The target is a phytocyanin domain, a cupredoxin from Asteroideae: MTPFNFNMLMFMAMLVAPMALATQHVVGDNDGWSNPRYPEFYAEWASLHTFNVGDTLFFNFTKEAHDVAEVPQEAYDQCHTEGAKVIIKSAGAVKLTSCGAHHYISTRKGDCETHQKVALYVQPSSV

The starting design is a minibinder of 64 residues: MQYKYKIVLFIDSKLFKSRKDVEKFAEEIAKILEKLGFDVEPFIVTIDEESVTIFIFFRRRDEQ

Modelled complex:
């Protein structure tokens, strides 16, 4: 019967386990995912954030006006949308599942060419 | 292995004649940081007709 015991202490220790550290990043903050006023807008936004594996990106846009595709660097630079992997077509979250560089564009006509695109670096694991 | 510091450069693309020139510019900055005792990771370079954006990620060499 001595339950004040070893089991309760281990149980309490497990309950103190760190809460999820994931952050949701709202792409473009209050301006959301749209044609930016100046070319550097999303690069500037990204520069103010630290991205970790497990974080999410929230792309806020009007349904059917835009989309989100993840593309290789060359397609990102050239706004080559043919064969792009569209991951969401309405406002929503995209989870960052790997470290390194990630490149996102809108594939809708003219969007990428008006700099509706964002490149970011996801930090490697701390361990 | 996290890179706690970064330099972000927004540069008029007219200052460079090619992507190779941009990459060389970024490499020279990385060399300076390495001489100052930082580890420098590969950077993100994006180029279009109007602007060049360079992200350089680094950390002190004695950090985890």
């Amino acid at each position: 019967m001595t339950p004040f015991n070893f089991n309760m202490l281990m149980f309490m220790a497990m309950l103190v386990a760190p809460m999820a550290l994931a952050t949701q990043h709202v792409v473009g903050d209050n301006d959301g995912w749209s044609n930016p006023r100046y070319p550097e807008f999303y690069a500037e936004w990204a520069s103010l954030h630290t991205f970790n594996v497990g974080d999410t990106l929230f792309f806020n846009f009007t349904k059917e006006a835009h989309d989100v595709a993840e593309v290789p660097q060359e397609a990102y630079d050239q706004c080559h949308t043919e064969g792009a992997k569209v991951i969401i077509k309405s406002a929503g979250a995209v989870k960052l599942t790997s470290c390194g560089a990630h490149h996102y564009i809108s594939t809708r006509k003219g969007d990428c060419e008006t700099h509706q695109k964002v490149a970011l670096y996801v930090q490697p694991s701390s361990v | 292995m996290q890179y706690k510091y970064k330099i972000v450069l927004f540069i008029d693309s007219k200052l460079f004649k090619s992507r190779k020139d941009v990459e060389k510019f970024a490499e020279e900055i990385a060399k300076i940081l390495e001489k100052l005792g930082f580890d420098v990771e590969p950077f993100i370079v994006t180029i279009d007709e109007e602007s060049v954006t360079i992200f350089i990620f680094f950390r002190r060499r004695d950090e985890q």

The binder lays a three-stranded sheet across the site. Its first and third strands meet the target's helical stretch around A43 to S47, while its second runs past the target's A101, A119, L120 and Y121 toward Y76 and H115. At the edges, binder Q2 and Y3 hydrogen-bond to target N52 and Q123, and binder R19, on a helix, forms a salt bridge with target D77.

All complexes here are computer models, so every binding outcome is a prediction rather than a measurement. Each round edits the binder and compares the result with the template, the best design up to that point.

Round 1 makes F55Q, which comes out level with the starting design in the prediction. On the third strand, the phenylalanine rests against target A46 and S47, whereas glutamine only grazes that helix. Binder F43 meanwhile settles onto target A101, A119 and L120 as I44 and T46 lose contacts. The ring at 55 seems dispensable, but the template is unchanged.

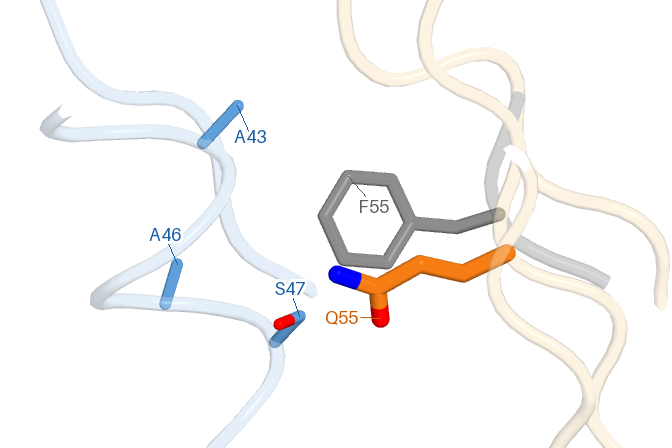
F55Q near target A43, A46 and S47, with the old side chain gray, the new one orange and target residues blue. Throughout, dashed lines are the polar contacts of just the one model drawn; a bond that most other predictions lack is treated as absent in the text.

In round 2, V45A comes out ahead in the prediction and becomes the template. This second-strand residue goes from brushing target Q73 and D77 to brushing Y76, H103 and A119. Binder F43 gains contact with target A101, A119 and L120, while I44 leaves L120 and Y121. A smaller side chain may let the strand seat better, although F43 made a similar move in round 1 without a net gain.

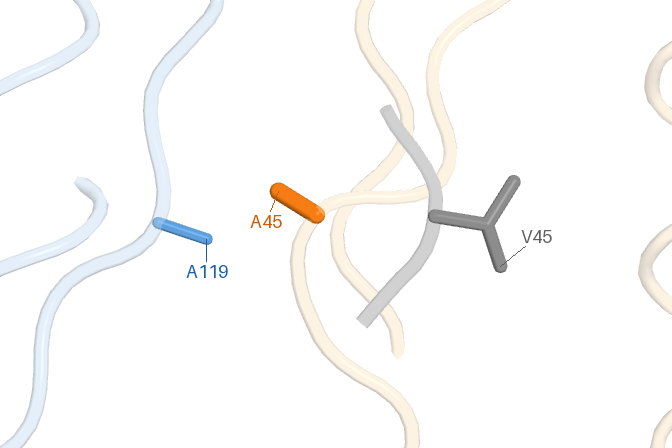
V45A near target A119, with the old binder laid onto the new pose.

Round 3 combines T53V/F55Q on the third strand, and the prediction puts the pair ahead. Valine keeps threonine's contact with target A43 but replaces a hydroxyl with a methyl, a plausible match for an alanine. Q55 lies against target S47, giving up A46. The earlier neutral result for F55Q hints that valine helps, but T53V is not tested alone. Both edits enter the template.

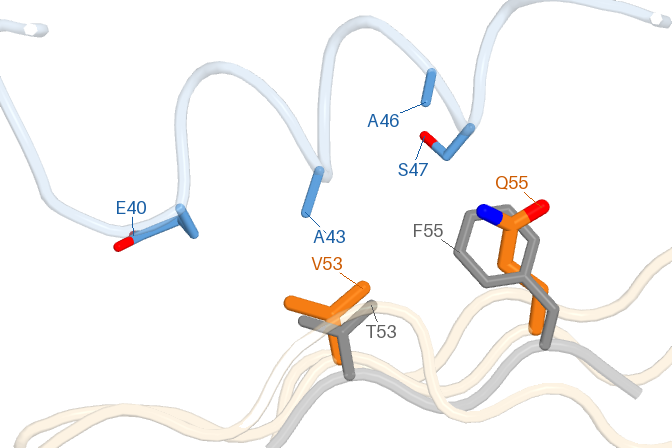
T53V/F55Q with target E40, A43, A46 and S47.

With I47Y, round 4 falls far behind in the prediction. The second-strand isoleucine has no lasting contact with the target, and tyrosine only skims target Q73, D77 and K117. The contacts do not explain so large a loss; perhaps the β-branched isoleucine supports the binder's own sheet.

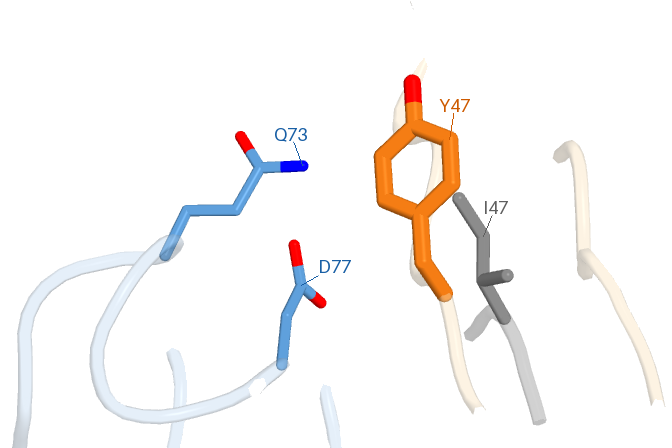
I47Y near target Q73 and D77.

Round 5 tries E41K/S51N and comes out behind. On the second strand, lysine still touches target Y121, but with the opposite charge. On the third, asparagine hydrogen-bonds to target E40, which serine only grazed, while binder Y3 and Q55 lose their contacts with target P124 and S47. A new hydrogen bond does not guarantee a better design.

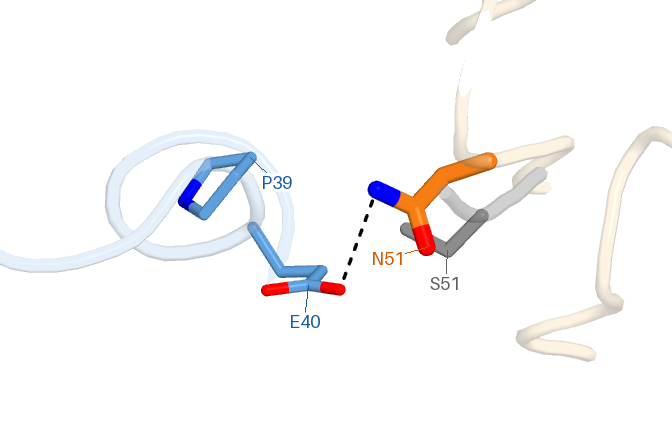
S51N beside target P39 and E40.

I32E, in round 6, leaves the prediction about where it was. Neither side chain at this helix position makes steady contact with the target, which probably explains why a new charge matters so little. The template keeps isoleucine.

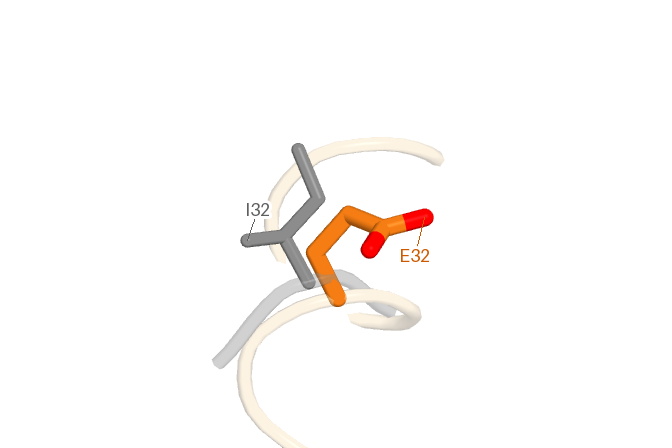
I32E, with no target residue close enough to be drawn.

Round 7 brings K6Y/F43L/S51E, and the prediction places it far behind. No reliable pose emerges, so only the old contacts can guide us. Binder K6 hydrogen-bonds to the backbone of target S47 and H49, and F43 covers the patch formed by target A101, A119, L120 and Y121. The edits remove that amine and that ring, and could place an acid near target E40. Any of these might contribute.

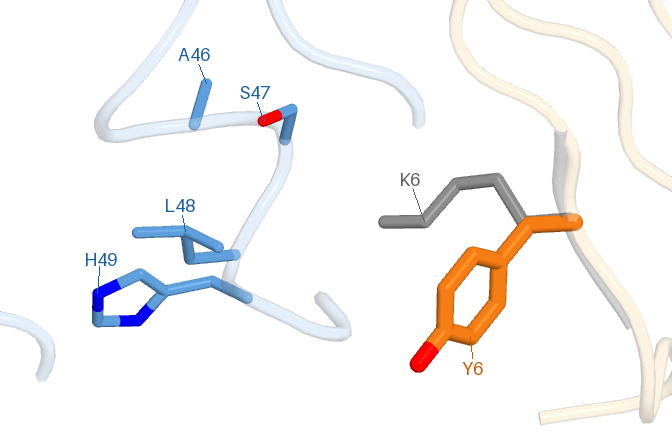
K6Y near target A46, S47, L48 and H49, with the variant laid onto the earlier design's pose.

Q2H/V53I/F57L also comes out far behind in round 8, and the model cannot place it with confidence. In the template, Q2 hydrogen-bonds to target N52, V53 touches target A43, and F57 lies against target Y121. The edits look conservative, but together they alter an amide, a small hydrophobic contact and an aromatic pairing, and their effects cannot be separated.

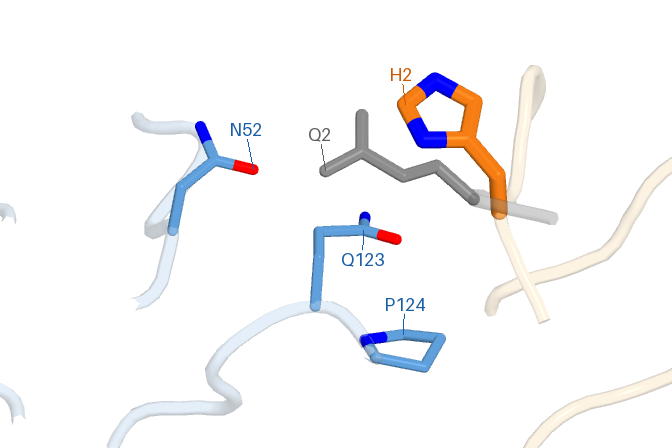
Q2H near target N52, Q123 and P124, with the variant laid onto the earlier design's pose.

Round 9 makes the single edit E41A, which ends far behind in the prediction. The glutamate lies along target Y121, and with alanine the binder has no dependable pose. Here the loss belongs to one position, although it could reflect the missing length, the missing charge or both.

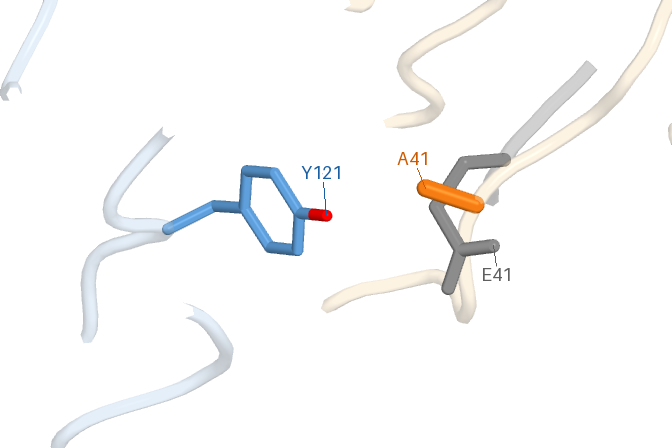
E41A beside target Y121.

In round 10, Y3N/F57Y trails the template by a wide margin, with its predicted placement uncertain. Binder Y3, in the N-terminal loop, rests on target P124 and bonds through its backbone to Q123. Asparagine could keep that bond but has no ring to set against proline. Tyrosine at 57 adds a hydroxyl to the ring that meets target Y121. Either edit could be costly.

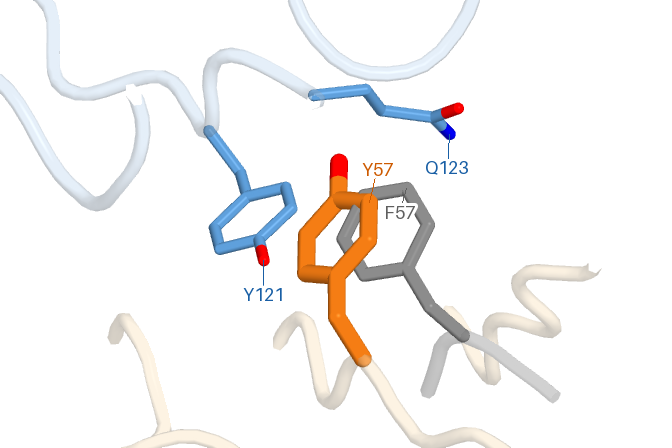
F57Y near target Y121 and Q123.

Round 11 tests F43H/T46Y/E50K, which comes out far behind. Where binder T46 barely reached the target, tyrosine touches target P39, E40 and A43 and hydrogen-bonds to H115 and the P39 backbone. However, the more polar histidine at 43 retains only Y121 from its target patch, and lysine at loop position 50 loses target P39. Those losses may outweigh the additions.

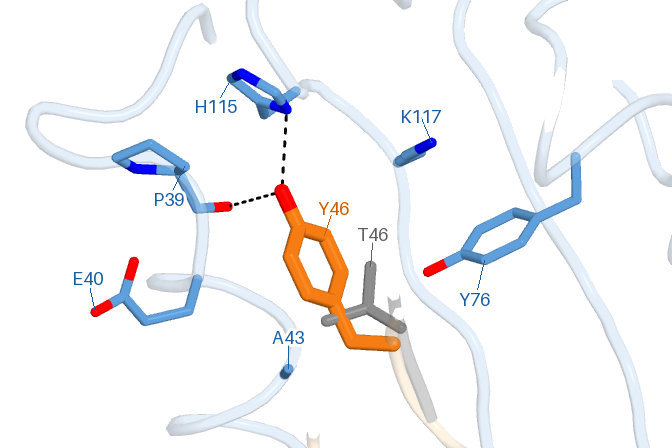
T46Y among target P39, E40, A43, Y76, H115 and K117.

F43L stands alone in round 12, and the prediction puts it behind. Leucine holds target A119 and L120 but no longer reaches A101 or Y121, and binder R19 loses its hydrogen bond to target Q73. Hydrophobicity alone seems insufficient: a broad, flat ring probably spans this patch better.

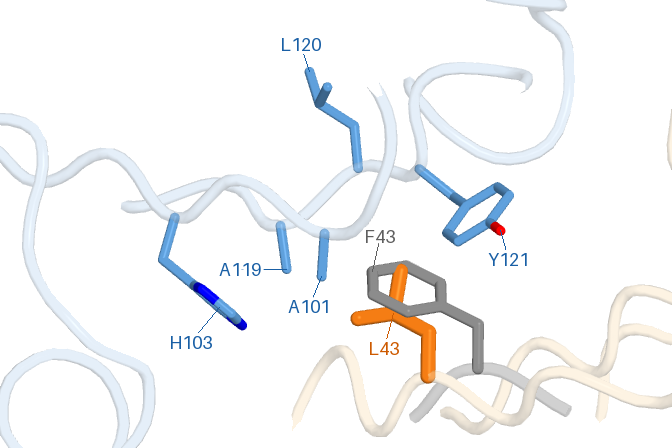
F43L facing target A101, H103, A119, L120 and Y121.

Round 13 pairs M1R/F43I and drops far behind in the prediction. Arginine at the binder's N-terminus grazes target P124, much as methionine did. Isoleucine at 43 keeps only target Y121, and binder R19 again loses Q73. The uncovered patch is the likelier cause, though the arginine cannot be excluded.

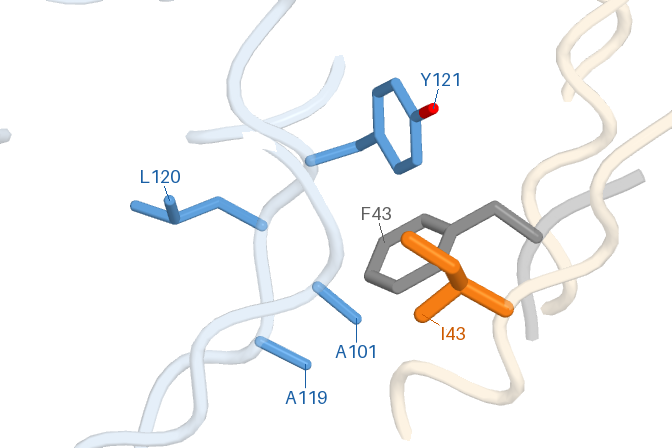
F43I facing target A101, A119, L120 and Y121.

For round 14 the edits are F43M/D48P/Q55K, which come out far behind and yield no trustworthy pose. A flexible chain replaces the ring at 43, proline replaces the aspartate that meets target H115, and a positive charge replaces the glutamine beside target S47. Proline also lacks a backbone NH and may disturb the end of the second strand. No single edit can be blamed.

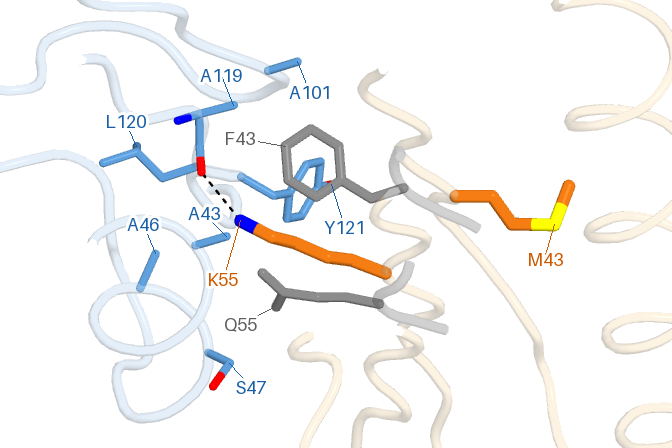
F43M and Q55K with target A43, A46, S47, A101, A119, L120 and Y121.

The prediction for round 15, Q2K/E50K, is far behind the template. Lysine at 2 keeps the hydrogen bond to target N52 and also touches S126, while lysine at 50 again loses target P39. The whole pose shifts, parting binder E41 from target Y121 and binder F43 from target A101. Edits to outlying loops can evidently unsettle the middle of the interface.

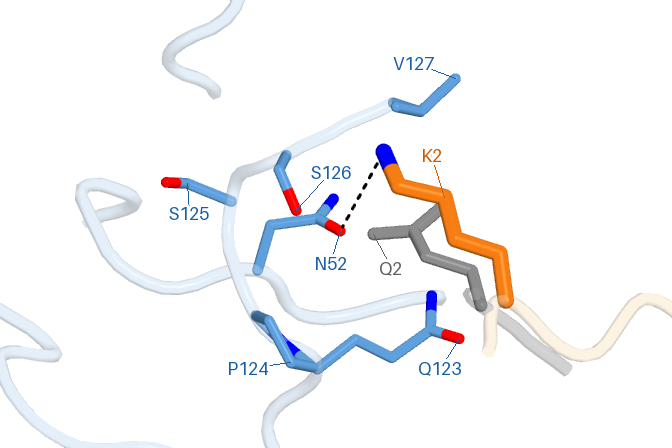
Q2K beside target N52 and Q123 to V127.

Round 16, with E41R/D48G, lands far behind in the prediction. Arginine keeps contact with target Y121 and adds a hydrogen bond to it, while glycine nearly abandons target H115. Both edits remove an acid, and glycine may also loosen the strand. Binder T46 gains a hydrogen bond to target Y76, which does not rescue the design.

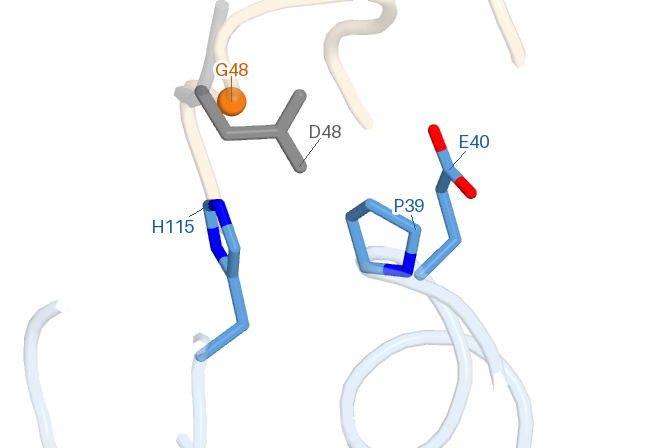
D48G near target P39, E40 and H115.

Round 17 introduces S13G/T46L/E49K, which comes out far ahead in the prediction and becomes the template. Leucine at 46 lies against target P39 and E40, where its nonpolar branches suit the proline ring and the glutamate's methylenes. Loop position 13 makes no steady target contact before or after, and loop position 49 gives up a faint one with target H115. Leucine is the most visible explanation, but the loop edits could help through the binder's shape or charge.

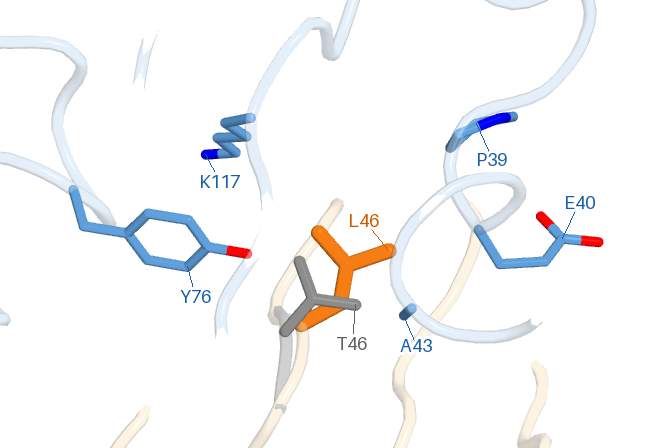
T46L among target P39, E40, A43, Y76 and K117.

Against this template, F43L/A45P comes out behind in round 18. Proline preserves the backbone hydrogen bond from binder A45 to target Y76 and adds contact with target A43. Leucine again misses target A101 and Y121, and binder E23 comes close to the like-charged target D77. The result resembles F43L alone, so proline's own effect is unclear.

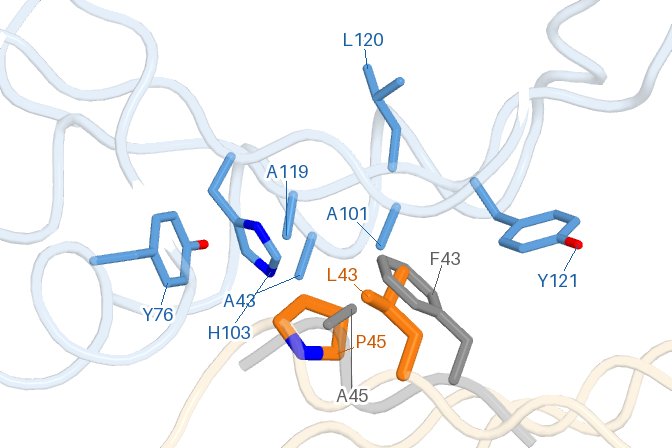
F43L/A45P with target A43, Y76, A101, H103, A119, L120 and Y121.

Round 19 makes E41L, and the prediction leaves it far behind. Leucine still touches target Y121, but binder Q2, Y3 and F43 lose their links to target N52, P124 and A101, respectively. Alanine alone also fared badly here, and variants with lysine or arginine trailed too. The carboxylate itself may therefore matter, although the contacts do not show why.

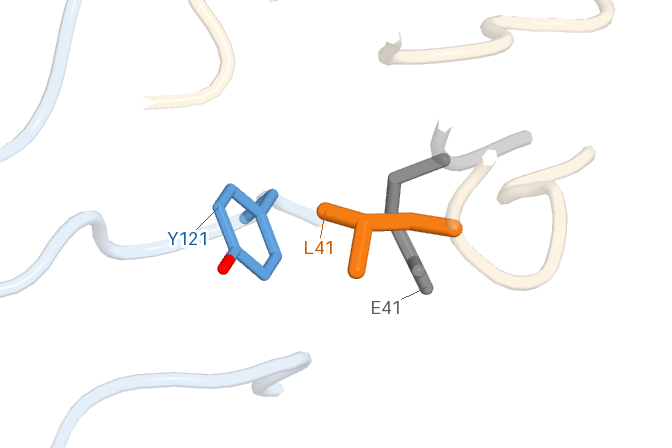
E41L beside target Y121.

The best design is that of round 17, carrying S13G/V45A/T46L/E49K/T53V/F55Q. It comes out far ahead of the start in the prediction, with a confidently modeled interface: MQYKYKIVLFIDGKLFKSRKDVEKFAEEIAKILEKLGFDVEPFIALIDKESVVIQIFFRRRDEQ

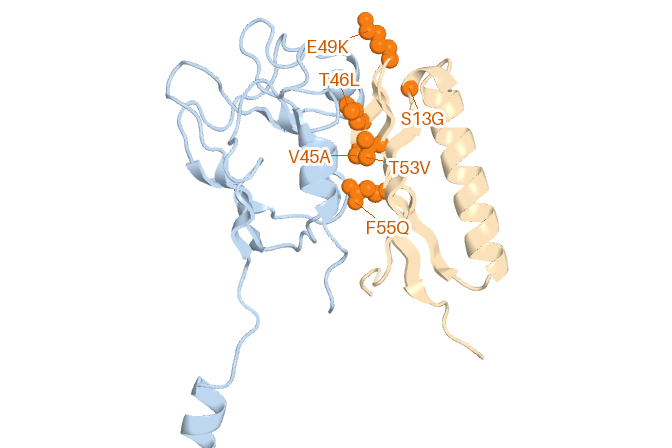
The final complex, with the target pale blue, the binder pale orange and side chains that differ from the start as orange spheres.

For this target, the predictions favor a binder whose second strand carries phenylalanine at 43 across target A101, A119, L120 and Y121, glutamate at 41 beside Y121, and a small alanine at 45, its backbone bonded to target Y76. With less certainty, because they arrive alongside other edits, they favor nonpolar side chains at 46 and 53: leucine against target P39 and E40, and valine against target A43. Position 55 tolerates polar glutamine.

Around this center, the best model retains binder F57 against target Y121, Q2 and Y3 at target N52, Q123 and P124, K6 at the backbone of target S47 and H49, R19 at target Q73 and D77, and D48 at target H115. None of these is edited alone, so their individual worth is uncertain. The predictions argue against giving up the phenyl ring at 43 or the acid at 41, against tyrosine at 47 and, more tentatively, against lysine at 50. They do not reward new hydrogen bonds that come at the expense of established contacts.